The starting design was a 74-residue minibinder that lay against an M23 family metallopeptidase from Vibrio vulnificus, mainly through its second and third helices.

Target sequence: MPTESYTVAPRSFGSNRGARKYAGCDLYAKEGSRVFAMADGEIMKFYEFYGGTYALEVKHGKAVVRYGEISGRLADGVSIGAKIQQVQHIAYVGKVVLKSGWTGEMLHLEIYDGSATGILRATLSESPYQRRKDLINPTDILNMAQKRLPS

Starting binder sequence: MRFSELSSDPRAPYINEVLGFFISTDAFIGEVSKFPRKTRKFLIELIKAALKSGRFSKKEKKRLRKFLKALKKA

Structure prediction before any mutation:
Amino acid sequence: MPTESYTVAPRSFGSNRGARKYAGCDLYAKEGSRVFAMADGEIMKFYEFYGGTYALEVKHGKAVVRYGEISGRLADGVSIGAKIQQVQHIAYVGKVVLKSGWTGEMLHLEIYDGSATGILRATLSESPYQRRKDLINPTDILNMAQKRLPS
Amino acid sequence: MRFSELSSDPRAPYINEVLGFFISTDAFIGEVSKFPRKTRKFLIELIKAALKSGRFSKKEKKRLRKFLKALKKA
């Protein structure tokens, strides 16, 4: 069975990225692919992200999920403050375009357990991931999700 | 790519797995007991959000509460 993108460097959580460790999992998907919410929640932030893409921060209970490397177009009815339901279409996969000419099409997923608050970024001295201390490894969740796909 | 459910089914793989996760608690409980504490904390928050939504049946809520209790004990 082929390995899912998020289990292999450089797409996997904790993979080396120079001085830091990678803070999320990347799921290869064609630009324009629909992104669906993992759970019930509320849209908190939407902003420019890496390489011409955008990121959406969604609160699920106290937890936060950052759906990154999405396009600048959100699904109908999705805006800051909106309540959303599990499996609701919320965004579209974007296309990373770097000055080097490199391109990438994937969903970048970061998960925070909600034991901390505030901005997600941190310094390297605070975290090898350069992220808020409540960052978690999404791999187990994604593996469990894959296990339950129809065969 | 293997997550290309988007071509035929309007529901993404995340929909099926997450719904299965909340509904199929008995088989799932053994699996998640091995997850790191922070991962279990995240799952607890997802279940709390689901319970607050009001959109689940009484049977589904009962399963969610059972799973929530098991996650807190682990």

Binder F21, F28 and F35 gathered around target M144, while binder F42 filled a hydrophobic patch that included target A63, I111, I136 and I141. At the edges, binder E31 paired with target K147 and R148, and binder R55 with target D40. All complexes here were modeled and all outcomes predicted, not measured.

L19Y+K41R outperformed the starting design in silico and became the baseline. Binder R41 kept the lysine's packing against target D113 and S115 and added a salt bridge to D113, a plausible source of the gain. Y19 only grazed target A145, much as the leucine had grazed Q86. The pose also shifted, so neither swap could be credited alone.

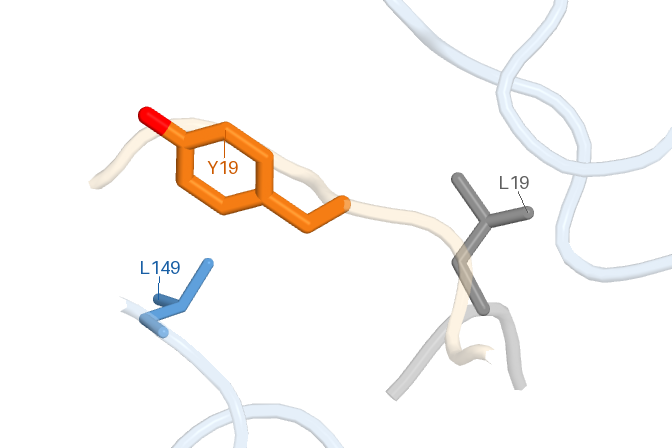
L19Y near target L149, with the old binder laid onto the new pose, the old side chain gray, the new one orange and target residues blue. Dashes in these pictures mark polar contacts in a single prediction; only those that persist from model to model count as bonds in the text.

E45R+R55S was expected to reduce affinity sharply. Binder E45 had hydrogen-bonded to the backbone of target K62, and R55 had paired with target D40. The variant could not be placed with confidence, so its contacts offered no explanation, and the baseline stayed.

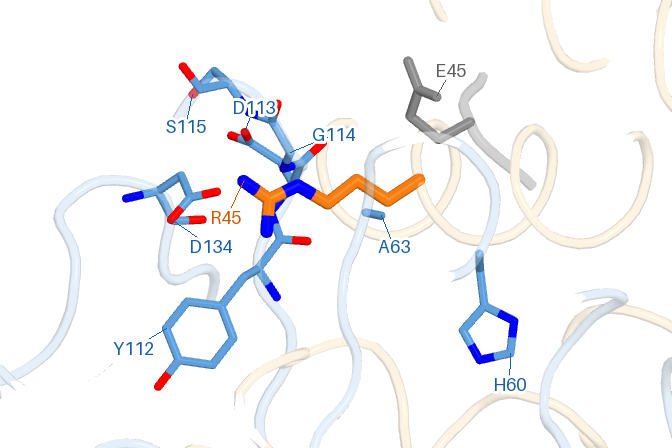
E45R laid onto the earlier pose, near target H60, A63, D113 and D134.

I23E+A49L outperformed the baseline in silico and replaced it. Where isoleucine had only brushed target Q86, binder E23 formed a salt bridge with target K147. The longer L49 gave up alanine's contact with target D40 to rest against H60 and G61. The binder shifted, bringing Y19 onto target F36, and any of these changes may have helped.

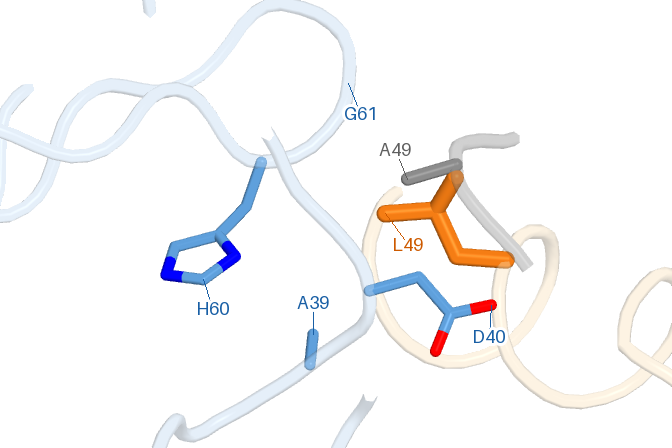
A49L among target A39, D40, H60 and G61.

A large predicted loss of affinity came with L43Y+E45L, and the binder adopted a different pose. Y43 still met target I141 and M144, though with a bulkier, more polar group. Binder L45 moved to target A63 and lost the hydrogen bond to the K62 backbone, which a leucine side chain cannot supply.

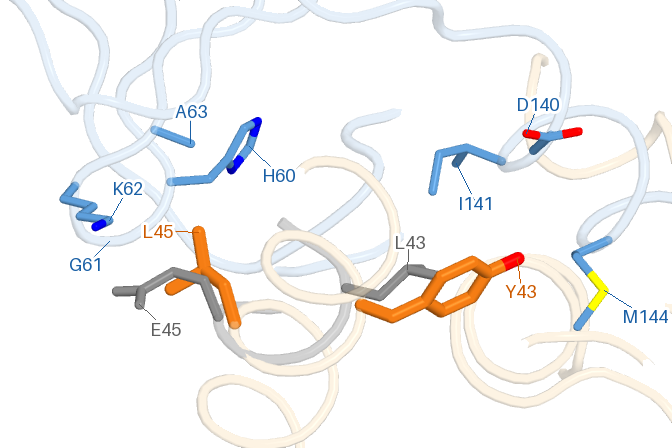
L43Y+E45L with target K62, A63, I141 and M144.

F28K+L46Y also underperformed badly in silico. Binder F28 had spread across target N143, M144, K147, R148 and L149, whereas lysine reached only K147, placing two positive charges together. Y46 gained a hydrogen bond to the target M38 backbone, but the pose shifted and the binder's E23 salt bridge broke. Losing the broad aromatic contact was a likely cost.

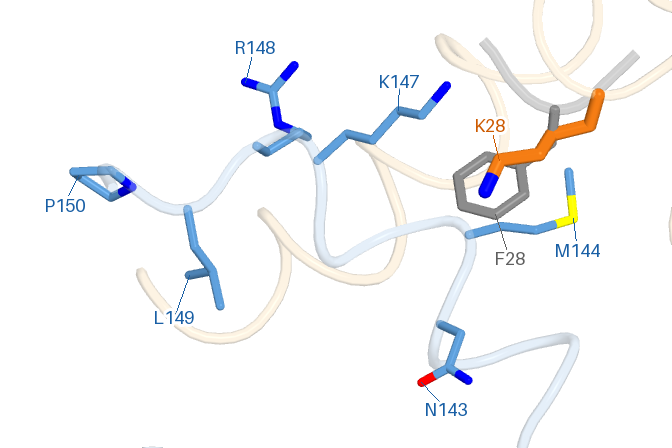
F28K beside target M144, K147, R148 and L149.

E17L+F21L was expected to reduce affinity. Binder L17 settled against target M38, L142 and A145, where glutamate had made only glancing contacts. However, the smaller L21 kept target M144 but let go of I141, and binder Y19 left target F36. The new hydrophobic packing apparently did not make up for the losses.

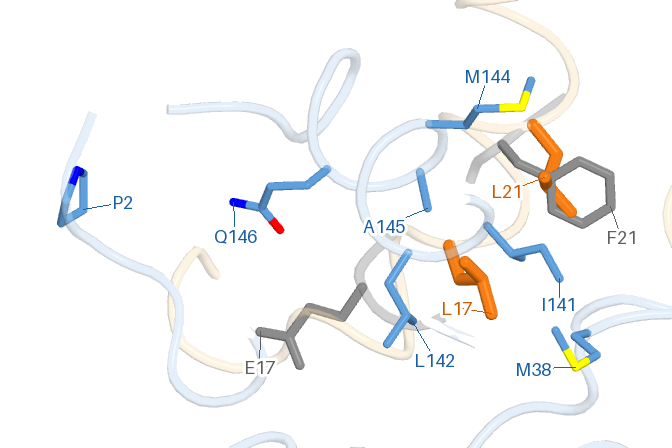
E17L+F21L with target M38, I141, L142, M144 and A145.

With I15V+F42V, the design was expected to enhance affinity, and it became the baseline. Binder V15 touched target V35 instead of F36. V42 retained target A63, I111, I136 and I141, exchanging M38 and V65 for D113. Binder L46 now reached target M38, and the Y19 backbone hydrogen-bonded to target Q86. Smaller side chains may have let the helices seat better.

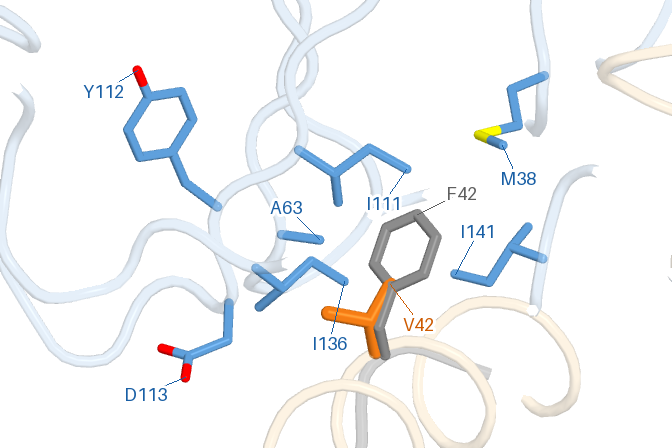
F42V among target M38, A63, I111, D113, I136 and I141.

V15I+S24P underperformed by a wide margin in silico. The restored binder I15 scarcely reached target R34, and proline removed the hydrogen bond from binder S24 to the target M144 backbone. Proline also tends to distort a helix, which could explain the shifted pose and the loss of the neighboring E23 salt bridge.

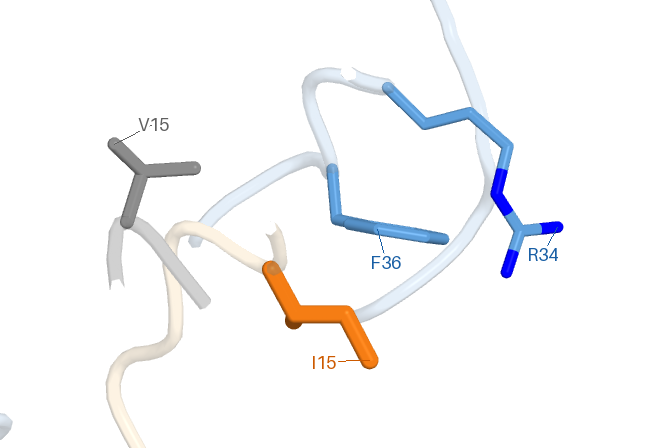
V15I near target R34 and F36, with the old binder laid onto the new pose.

R11K+R55Q left predicted affinity about the same, so the baseline was kept. Binder K11 moved away from target R34, where arginine had packed despite the like charge. Q55 gave up the salt bridge to target D40. Either the two effects canceled, or neither contact mattered much.

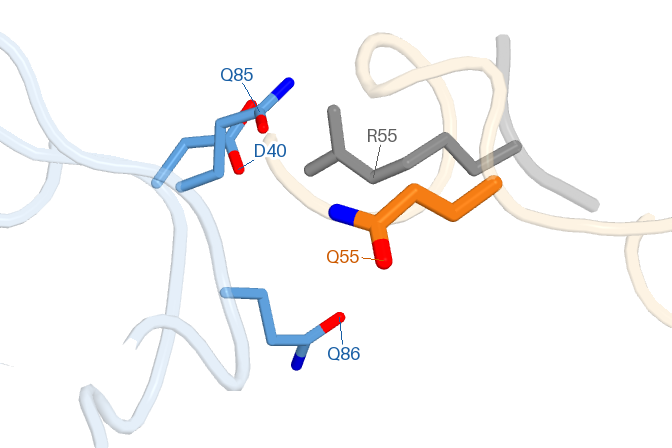
R55Q near target D40, Q85 and Q86.

F3L+E23S performed on a par with the baseline in silico. Binder L3 lost phenylalanine's hold on target Q86 and V87, and S23 could not form the salt bridge to target K147. Both contacts seemed dispensable, although new packing of binder F21 on target M38 and I141 may have compensated.

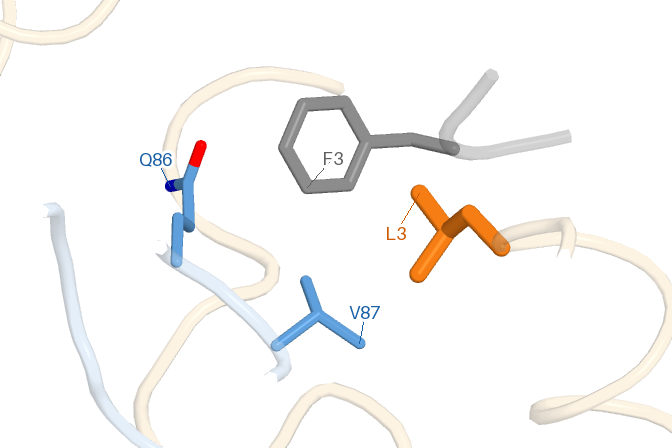
F3L near target Q86 and V87.

Y19L+E45W was expected to reduce affinity. Binder Y19 had spanned target F36, M38 and V87, with a backbone hydrogen bond to Q86, but leucine kept only V87. Binder W45 lay against target G61 and K62 without glutamate's hydrogen bond. Each swap removed something, so the cost could not be assigned to one.

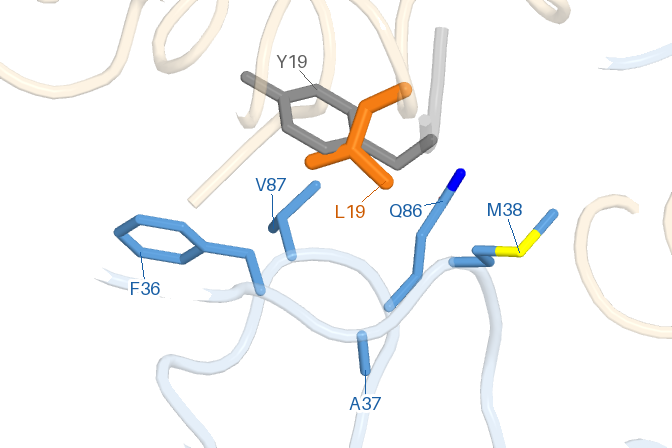
Y19L with target F36, M38, Q86 and V87.

V18Y+F35Y underperformed in silico. Binder V18 had rested on target L142, whereas the much larger tyrosine found no stable partner. Y35 kept phenylalanine's contacts with target D140 and M144. The pose shifted and binder Y19 lost target F36 and M38, suggesting that the ring at position 18 may not have fitted.

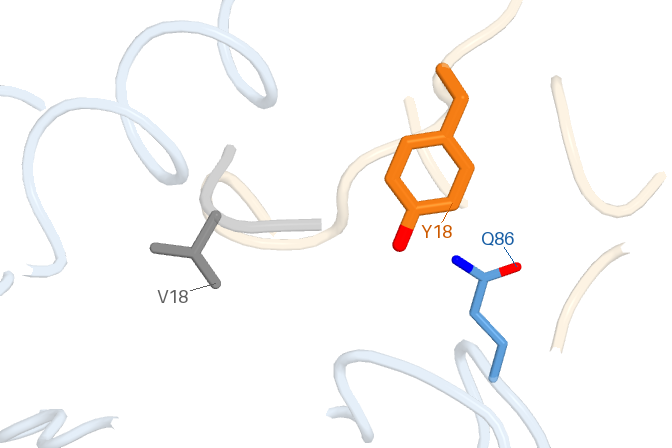
V18Y near target Q86, with the old binder laid onto the new pose.

Predicted affinity also fell with V18S+L49I. The small, polar binder S18 lost target L142, as tyrosine had, while I49 kept target H60 and G61 and added D40. The missing hydrophobic contact at position 18 was the more visible defect, though isoleucine's different branching could have contributed.

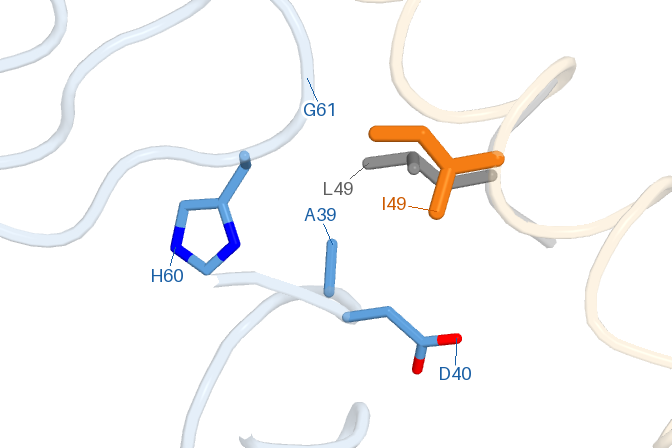
L49I among target A39, D40, H60 and G61.

E23R+R55E roughly matched the baseline in silico. Binder R23 put a positive charge beside target K147, and E55 lost contact with target D40 and Q85. Reversing both charges broke two salt bridges at no clear cost, which suggested that these pairs contributed little.

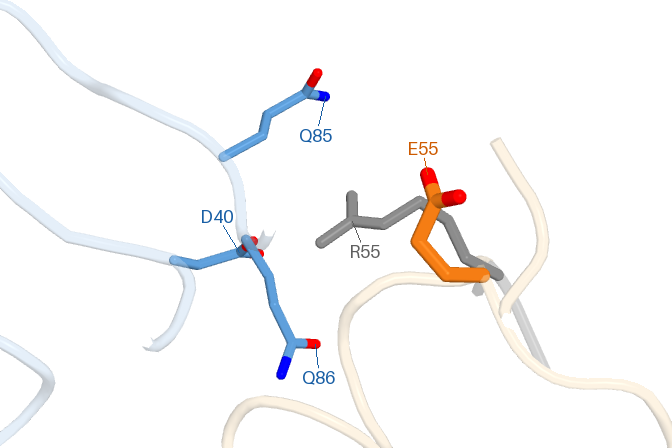
R55E near target D40, Q85 and Q86.

Y19P+S24A was expected to reduce affinity. Binder P19 lost all of tyrosine's contacts and put a helix-breaking residue into the second helix. Binder A24, lacking a hydroxyl, could not keep serine's hydrogen bond to the target M144 backbone. Both positions had now featured in two unfavorable designs, though never alone.

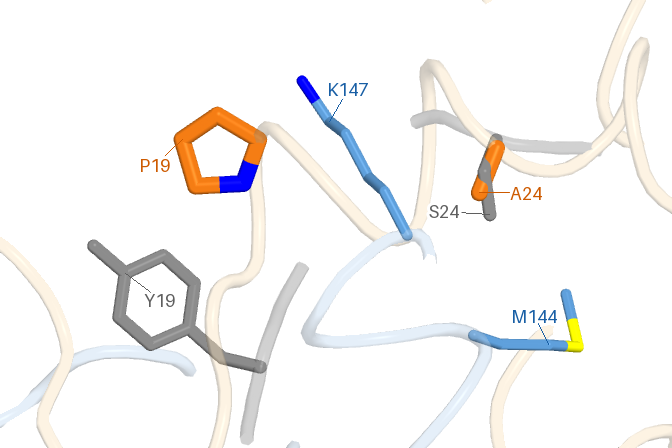
Y19P+S24A with target M144 and K147, the old binder laid onto the new pose.

A12L+N16F underperformed the baseline in silico. The original binder residues had only skimmed target R34 and F36, and the larger ones did little more, with L12 brushing target R34 and F16 brushing V87. The added bulk bought no real packing, while binder F3 lost target Q86 and L46 lost target M38.

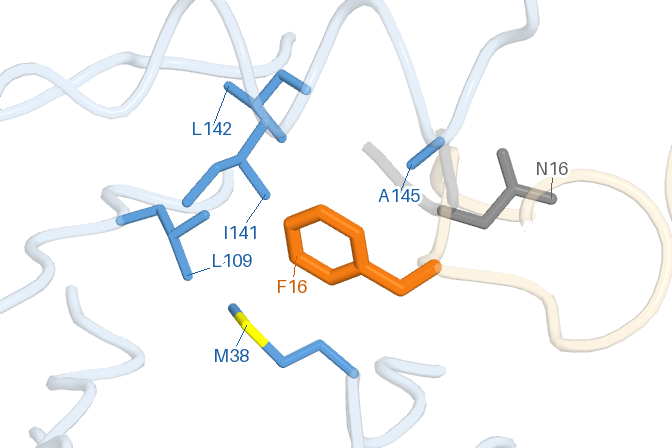
N16F near target M38, L109, I141, L142 and A145, with the old binder laid onto the new pose.

For Y14F+F28M, the prediction was reduced affinity. Binder F14 traded tyrosine's contact with target M1 for a hydrophobic cluster of L27, A29, V35, V93 and L107. Meanwhile binder M28 held only target M144, and Y19 lost target F36 and M38. As with lysine, a flexible chain at position 28 seemed a poor substitute for the ring.

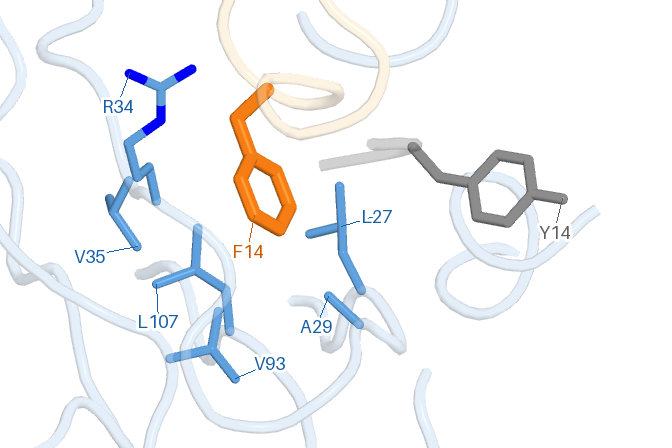
Y14F among target L27, A29, V35, V93 and L107, with the old binder laid onto the new pose.

E23Q+V42A made no clear difference in silico. Binder Q23 replaced the salt bridge to target K147 with a hydrogen bond. A42 only just reached target I111, I136 and I141, while binder F21 and L46 picked up target M38 and H60, respectively. Filling the space at position 42 appeared to be unnecessary.

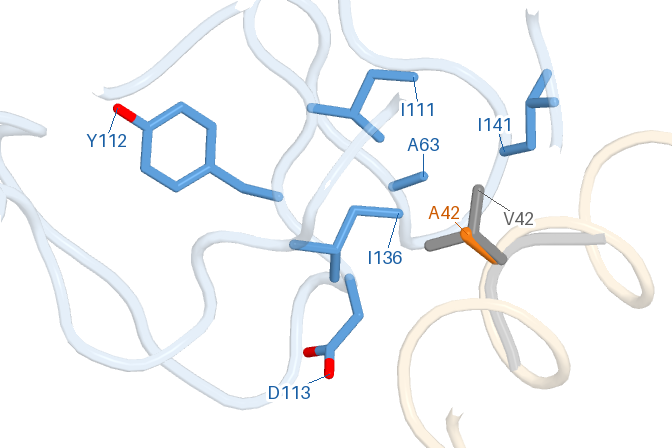
V42A near target A63, I111, I136 and I141.

E17V+L49F was expected to reduce affinity substantially. Binder V17 lost the hydrogen bond that glutamate made to target Q146 in the baseline and found little packing in return. The bulkier F49 left target H60 for D40 and G41, keeping G61. Binder Y19 also lost target F36, and the two swaps' shares of the loss remained unresolved.

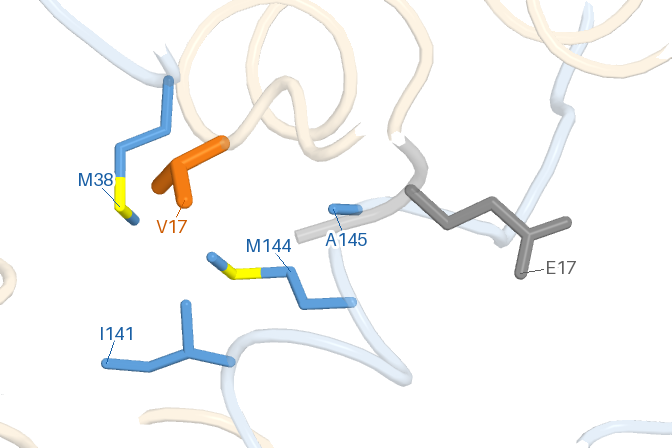
E17V near target M38, I141, M144 and A145, with the old binder laid onto the new pose.

The best design overall therefore carried I15V+L19Y+I23E+K41R+F42V+A49L. It far outperformed the start in silico, and its interface was modeled with confidence.

Final binder sequence: MRFSELSSDPRAPYVNEVYGFFESTDAFIGEVSKFPRKTRRVLIELIKLALKSGRFSKKEKKRLRKFLKALKKA

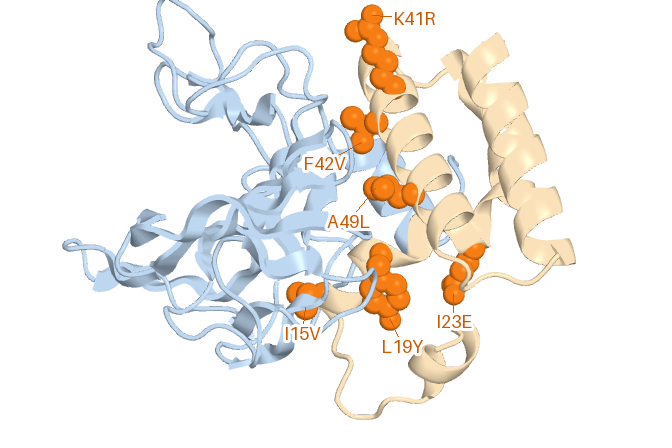
The final complex, with the target pale blue, the binder pale orange and side chains that differ from the start as orange spheres.

Because swaps came in pairs, the preferences at single positions remained inferences. The predictions favored hydrophobic cover of target I141 and M144, supplied by binder F21, F28, F35 and L43, with the ring at 28 extending to target K147, R148 and L149. They also favored tyrosine at binder 19 across target F36, M38 and V87, valine at 18 against target L142, and leucine at 49 against target H60 and G61. Valine suited binder 15, and either valine or alanine served at 42.

Among polar contacts, the predictions favored keeping binder S24 and E45, which hydrogen-bonded to the target backbone at M144 and K62, and E17, which bonded to target Q146. The salt bridges at binder 23 and 55 looked optional. They disfavored proline in the second helix, lysine or methionine at binder 28, and extra bulk at 12, 16, 18, 43 and 46 or beyond leucine at 49.